A cysteine beside the amino terminus marks one end of the binding site on the target, a CooT family nickel-binding protein from the Asgard group of archaea. The rest of the site consists mainly of β-strands with a mix of hydrophobic and charged side chains. The binder was a 63-residue minibinder. All structures and effects on binding described here were computed, and none was measured.

Target sequence: MCEFKIVVNEPGKEEVLVTEEISYLKMQLEKGSVLLKGFGVQETVESAIIKEVNVYGEQGAVAKLFKAQIIGNIMNFLNQLESGEYSSDLESTWKALIANGDKLIEELKKNES

Starting binder sequence: HRRRARLRARYRILGRTVTVVSDDARDFNRRLTRAIYRLAGLPEPEDYGTIRNLLGELEIEAD

Computed backbone of the complex, before any changes:
Amino acid sequence: MCEFKIVVNEPGKEEVLVTEEISYLKMQLEKGSVLLKGFGVQETVESAIIKEVNVYGEQGAVAKLFKAQIIGNIMNFLNQLESGEYSSDLESTWKALIANGDKLIEELKKNES
Amino acid sequence: HRRRARLRARYRILGRTVTVVSDDARDFNRRLTRAIYRLAGLPEPEDYGTIRNLLGELEIEAD
Repeated sequence: MCEFKIVVNEPGKEEVLVTEEISYLKMQLEKGSVLLKGFGVQETVESAIIKEVNVYGEQGAVAKLFKAQIIGNIMNFLNQLESGEYSSDLESTWKALIANGDKLIEELKKNES
Repeated sequence: HRRRARLRARYRILGRTVTVVSDDARDFNRRLTRAIYRLAGLPEPEDYGTIRNLLGELEIEAD
């Protein structure tokens, strides 16, 4: 039986095993999230993508997710662009994306030492 | 459960969709990786051991 272990990586942090016994995973790109289902269990990992999947490696079936607030910001901005029309939300979404990106870069610079 | 797991994947990017079904894990990895790179217009990778998502919608179900 093939059941997935779900490992989550966040910028500047080590990978963390967050759940096991997952038999269904779906990247909901427009929501910027990953839907996970196991026996009797359903979870959503917000602001995440499925980065890598390996179904037969040394550790069995493993799905690695990358989670970062900037993913949600990027997808929100892209969804607003799809309308093809300008709105004030477009500017505020862009500013939030830039601010969160700047903050992330500053945090990563602190980890360099 | 002693039979091999049945793996089904659907991958969609830029209006293109591919479905891969296999009861062999290595075959599943190889075929899905090939499909993802082909749909993205990229040359096939040298390593088929890890399925990498190239920002498409990936859905996987295991029996």

In the starting model, binder residues 58–62 paired through their backbone with target residues 23–27, while the binder loop at 49–53 ran along target residues 50–54. The binder's first helix lay against target V55 and Y56, and binder A5 and L7 met target C2. Each variant was compared with the template, meaning the best design up to that point. Edits always refer to the binder.

## Variant 1

N53M and E57M together reduced predicted binding. Binder N53, in the loop, had hydrogen-bonded to the backbone of target I50. Methionine kept the main-chain pairing with target K51 and lay against target I50 and K51, but its side chain could not form that bond. At the start of the binder's third strand, E57 had rested on target L29 near the similarly charged E30, whereas M57 only grazed target M27. Either loss may have outweighed any relief of charge repulsion. The starting design remained the template.

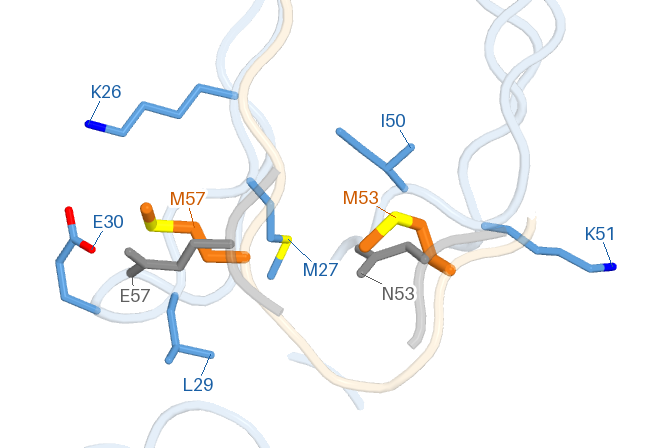
N53M and E57M near target M27, L29, E30, I50 and K51, with old side chains in gray, new ones in orange and target residues in blue. Only one of the repeated predictions is pictured each time, with dashes for its possible hydrogen bonds; the discussion ignores those that don't recur across predictions.

## Variant 2

With A5Q, R52H and E61D, predicted binding was essentially unchanged. Binder Q5 added hydrogen bonds to the backbone of target M1 and C2. Binder H52 still touched target E52 but lacked the arginine's salt bridge, and D61 stayed against target Y24. Binder L7 also lost contact with target V55. The gains and losses may have cancelled, or each may have been small. The edits were not kept.

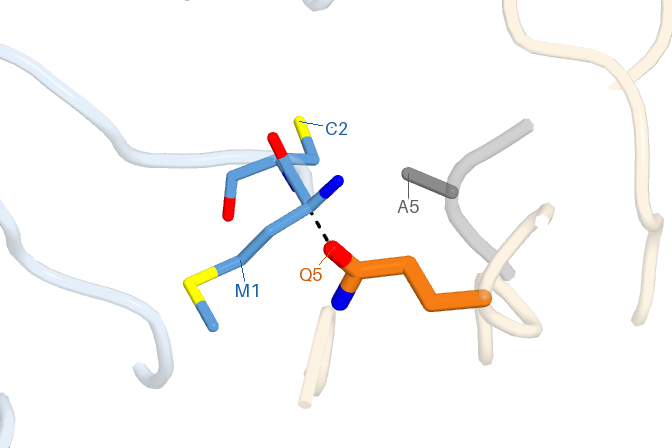
A5Q beside target M1 and C2.

## Variant 3

I51V left predicted affinity about where it was. Like isoleucine, valine at this binder loop position paired with the backbone of target V53 and touched its side chain, suggesting that either β-branched residue could serve. A hydrogen bond appeared between binder N29 and target N54 without evident benefit. The template retained I51.

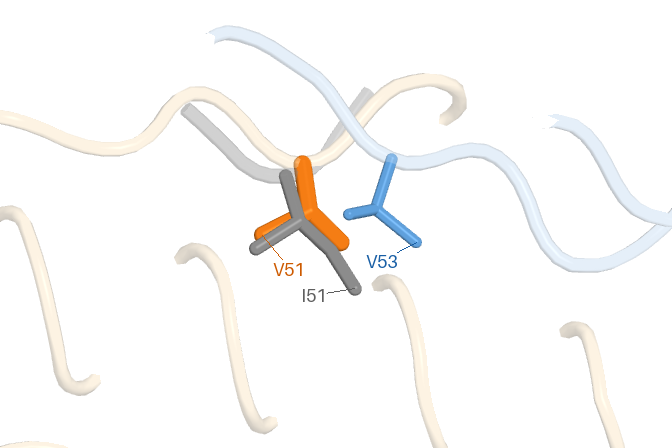
I51V next to target V53.

## Variant 4

E59Y was computed to be unfavorable. Binder E59, on the third strand, had lain across target Y24 and K26 and hydrogen-bonded to Y24. Tyrosine touched both residues but lost the bond, and it also removed a negative charge beside the lysine. An aromatic ring appeared to be a poor substitute here, and the edit was dropped.

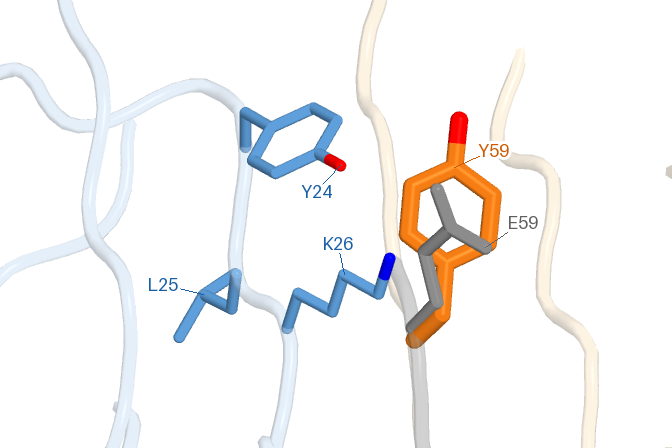
E59Y with target Y24, L25 and K26.

## Variant 5

Predicted affinity decreased with E59D. Aspartate preserved the charge, the hydrogen bond to target Y24 and the contacts with target Y24 and K26, so the contacts did not explain the result. Taken with E59Y, it suggested that glutamate's combination of reach and charge mattered. Aspartate's low preference for β-strands may also have contributed. E59 stayed in the template.

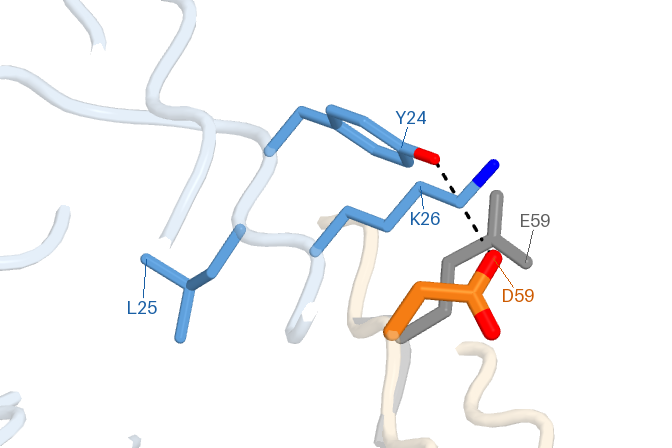
E59D with target Y24, L25 and K26.

## Variant 6

The combination of R26E, L55Y and E61R improved predicted binding. In the binder loop, L55 had only brushed target L29, whereas Y55 settled against target I49, giving the ring a hydrophobic partner. Binder residue 26, in the helix, still met target Y56, and residue 61 still met target Y24, despite both charge reversals. Binder L58 lost its contact with target I50. The new tyrosine contact was a plausible source of the gain, but no edit was tested alone. This variant became the template.

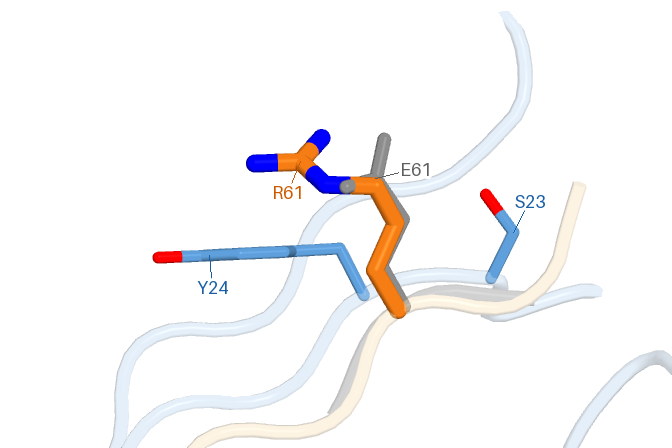
E61R near target S23 and Y24.

## Variant 7

F28R with A62R was expected to reduce affinity sharply. The complex could not be modelled with confidence, so the new contacts were unknown. In the template, binder F28 reached from the helix to target V55, and A62 sat against target C2 while pairing with the backbone of target S23. Long, charged side chains were probably ill suited to one or both of these nonpolar contacts. Neither edit was retained.

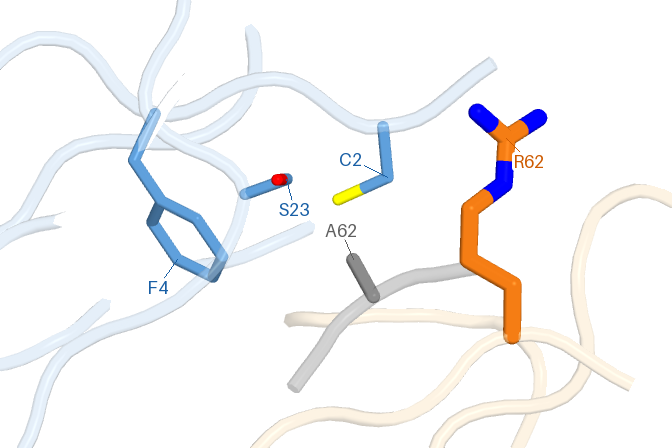
A62R near target C2, F4 and S23, with the variant laid onto the template's pose.

## Variant 8

Predicted binding was reduced by G49H, T50Q and E57M. Binder G49 had made a backbone hydrogen bond to target N54, which histidine replaced with only a glancing contact. Glycine may have allowed a loop conformation less accessible to other residues. Binder Q50 gained a hydrogen bond to target E52, M57 stayed on target L29, and L58 regained target I50, but the net effect was still a loss that could not be assigned to one edit. The template was unchanged.

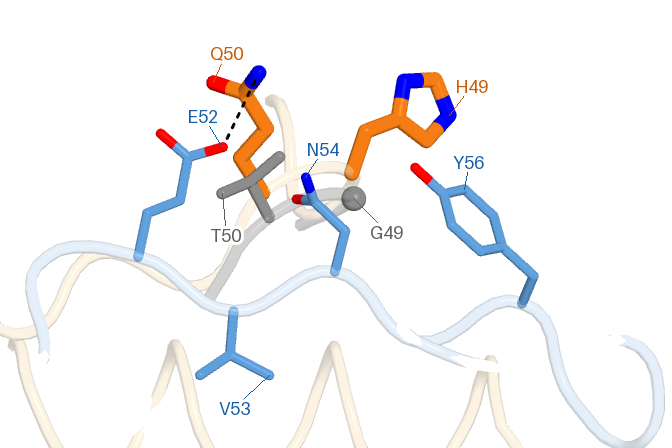
G49H and T50Q alongside target E52, V53, N54 and Y56.

## Variant 9

E57F and L58V were computed to be unfavorable as a pair. Binder F57 still touched target L29, and V58 kept the backbone pairing with target M27 while reaching target I50. Elsewhere, binder L54 met target I50 and binder R12 formed a salt bridge with target E82. However, the loop lost the hydrogen bonds from binder G49 to target N54 and from binder N53 to target I50 and K51. The strand edits may therefore have disturbed the neighboring loop. They were not carried forward.

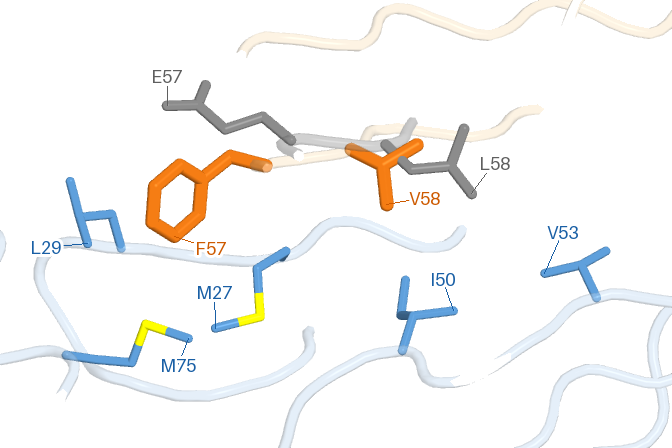
E57F and L58V among target M27, L29, I50, V53 and M75.

## Variant 10

Introducing N29W and E57D decreased predicted affinity. Binder N29, in the helix, had made only marginal contact with target residues 54–56. Tryptophan reached target F4, V53, V55 and A61, but binder A25 and F28 lost their contacts with target V55, as though the large ring had crowded them out. The backbone hydrogen bond of binder G49 moved from target N54 to V55. Binder D57 remained against target L29 and added a hydrogen bond to its backbone. The separate effects of the edits were unresolved, and both were discarded.

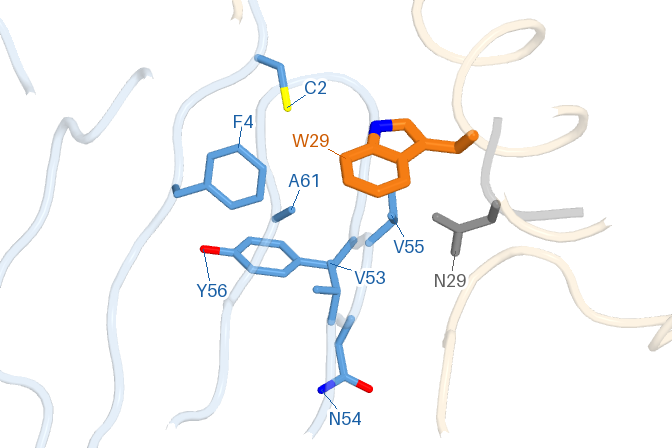
N29W with target F4, V53, V55 and A61 among the surrounding residues.

## Variant 11

L58V alone made no appreciable difference to predicted binding. Valine kept the pairing with target M27, as expected for a main-chain interaction. Binder L54 gained contact with target I50, while binder N53 lost its bonds to target I50 and K51 and binder Y55 left target I49. Because this rearrangement was tolerated, the decrease in variant 9 more likely arose from E57F, alone or in combination with L58V. The template kept L58.

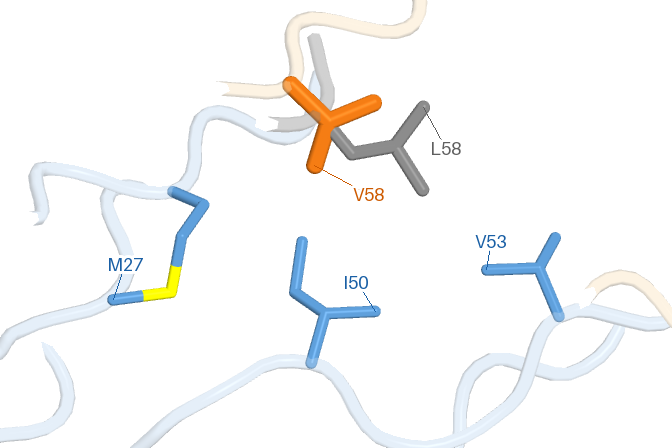
L58V near target M27, I50 and V53.

## Variant 12

L7E, I51V and R61M greatly reduced predicted binding. No reliable arrangement of the complex emerged. In the template, binder L7 on the first strand had touched target C2, I51 had paired with target V53, and R61 had rested on target Y24. I51V had been neutral in the starting design, which pointed toward the other edits. Replacing a hydrophobic strand residue with glutamate could have harmed either the interface or the binder's fold, although a role for R61M was not excluded. The template stood.

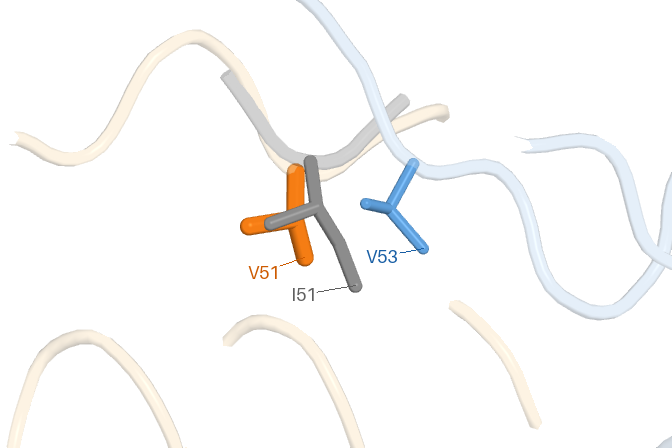
I51V beside target V53.

## Variant 13

N29S was expected to enhance affinity. Asparagine at this binder helix position had skimmed target N54, V55 and Y56, and serine made only faint contact with V55. No new interaction accounted for the gain. A smaller side chain may have let the helix sit more comfortably against the target, consistent with the crowding inferred for tryptophan. This variant became the template.

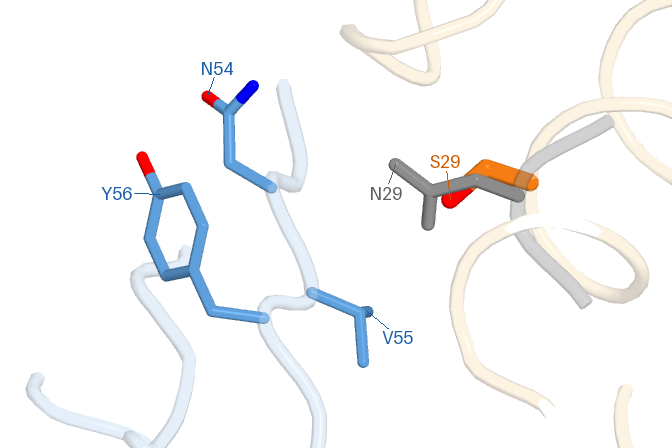
N29S facing target N54, V55 and Y56.

## Variant 14

Predicted affinity increased with V18T and R34A. Neither binder position, on the second strand and the helix respectively, touched the target consistently before or after editing. The only change at the interface was a renewed contact between binder A5 and target C2. Any benefit was presumably indirect, perhaps through the binder's fold, and the contacts did little to explain it. Both edits entered the template.

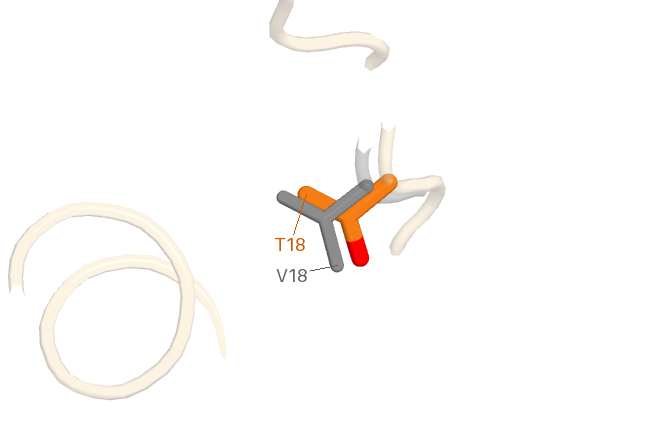
V18T, with no target residue close enough to be drawn.

## Variant 15

A25V, N53L and E59K were computed to be strongly unfavorable. The binder shifted on the target, and its helix residue 25 moved from target V55 to Y56. Binder L53 kept the backbone pairing with target K51 but lost the hydrogen bond and contact with target I50. Binder K59 lost the bond to target Y24 and the contact with target K26, possibly through repulsion between the lysines. Binder A5, T50 and Y55 also lost contacts, although E26 gained target Y56 and L54 gained target I50. The result agreed with earlier losses in variants edited at positions 53 and 59, without isolating either. The edits were rejected.

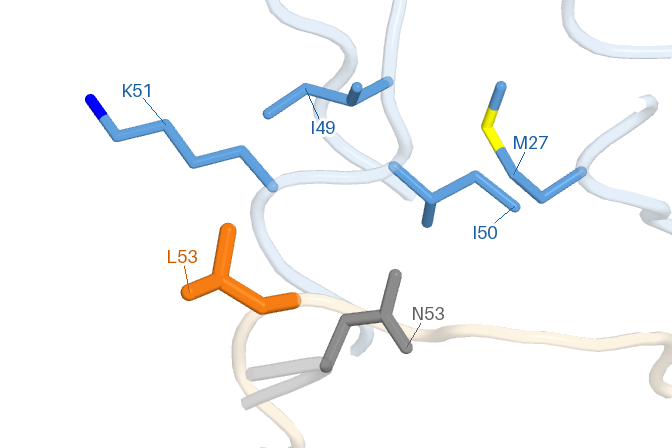
N53L near target M27, I49, I50 and K51.

## Variant 16

Predicted binding was about the same with A5L and A62M. Binder M62 preserved the pairing with target S23 and extended from target C2 to F4, V55 and A61, while L5 made only slight contact with C2. Binder A25, E26 and S29 gained contact with target Y56. There was evidently room for a flexible nonpolar residue at position 62, but the added contacts brought no net advantage. The template was retained.

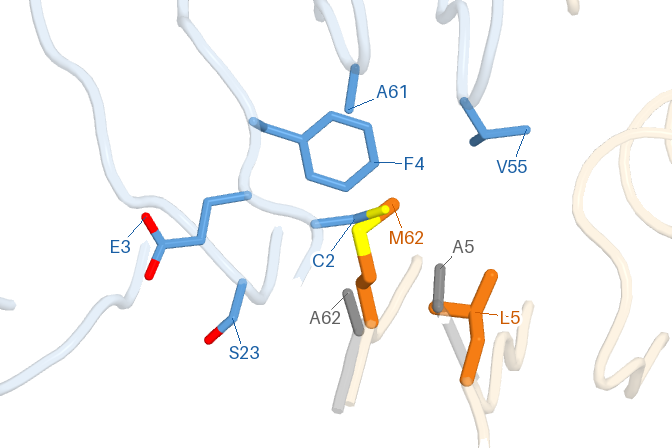
A5L and A62M with target C2, F4, S23, V55 and A61.

## Variant 17

T50Y reduced predicted binding. In the template, binder T50 lay against target E52 and N54 and hydrogen-bonded to N54. Tyrosine kept the contacts but lost the bond, probably because its hydroxyl sits much farther from the backbone. A short polar residue seemed better suited to this loop position, and T50 was kept.

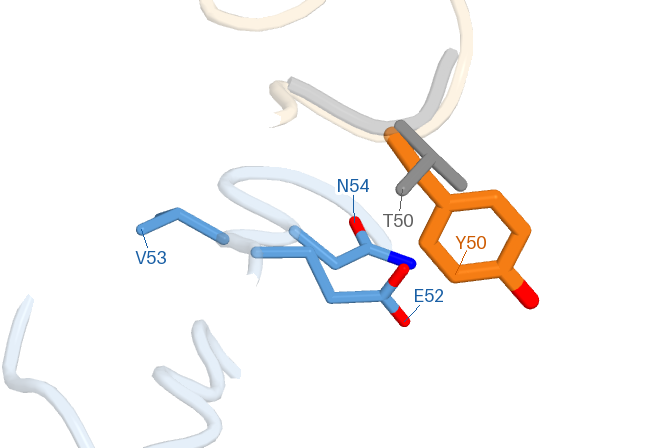
T50Y alongside target E52, V53 and N54.

## The resulting design

The best design overall was variant 14, which carried V18T, R26E, N29S, R34A, L55Y and E61R. Its predicted binding was much improved over the start, and its interface was modelled with confidence.

Final binder sequence: HRRRARLRARYRILGRTTTVVSDDAEDFSRRLTAAIYRLAGLPEPEDYGTIRNLYGELEIRAD

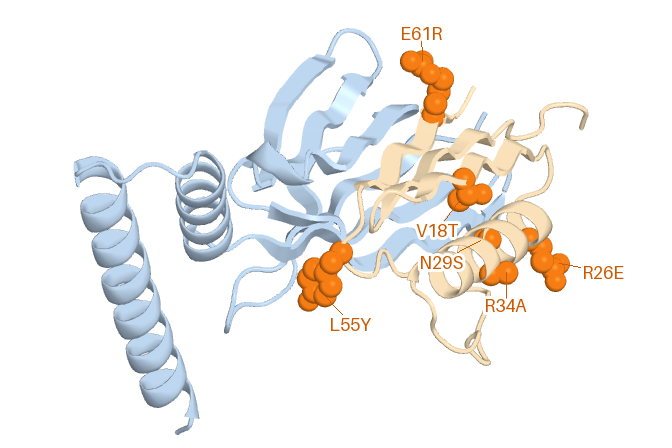
The final complex, with the target in pale blue, the binder in pale orange and side chains that differ from the start as orange spheres.

The predictions favored a binder that paired its backbone with the target along both sides of the site: binder L58, I60 and A62 with target M27, L25 and S23, and binder I51 and N53 with target V53 and K51. Nonpolar side chains accompanied this pairing. Binder I60, which was never edited, met target F4, L25 and V53, binder A25 and F28 covered target V55, and binder L7 and A62 flanked target C2. Valine was tolerated at binder position 51 or 58.

Among polar contacts, the clearest preferences were for glutamate at binder position 59, across target Y24 and K26, and threonine at 50, bonded to target N54. Small serine was preferred to asparagine at 29. Evidence from combined edits also supported keeping binder G49, N53 and E57, and placing tyrosine at 55, where the final model had it touching target I49 and hydrogen-bonding to target K51.

The predictions argued against tyrosine at binder position 50 or 59 and against shortening E59. Less certainly, they disfavored bulk at 29 and charged residues at 7, 28 or 62. Added hydrophobic contact was no guarantee of better predicted binding, particularly when existing hydrogen bonds or helix contacts were lost along the way.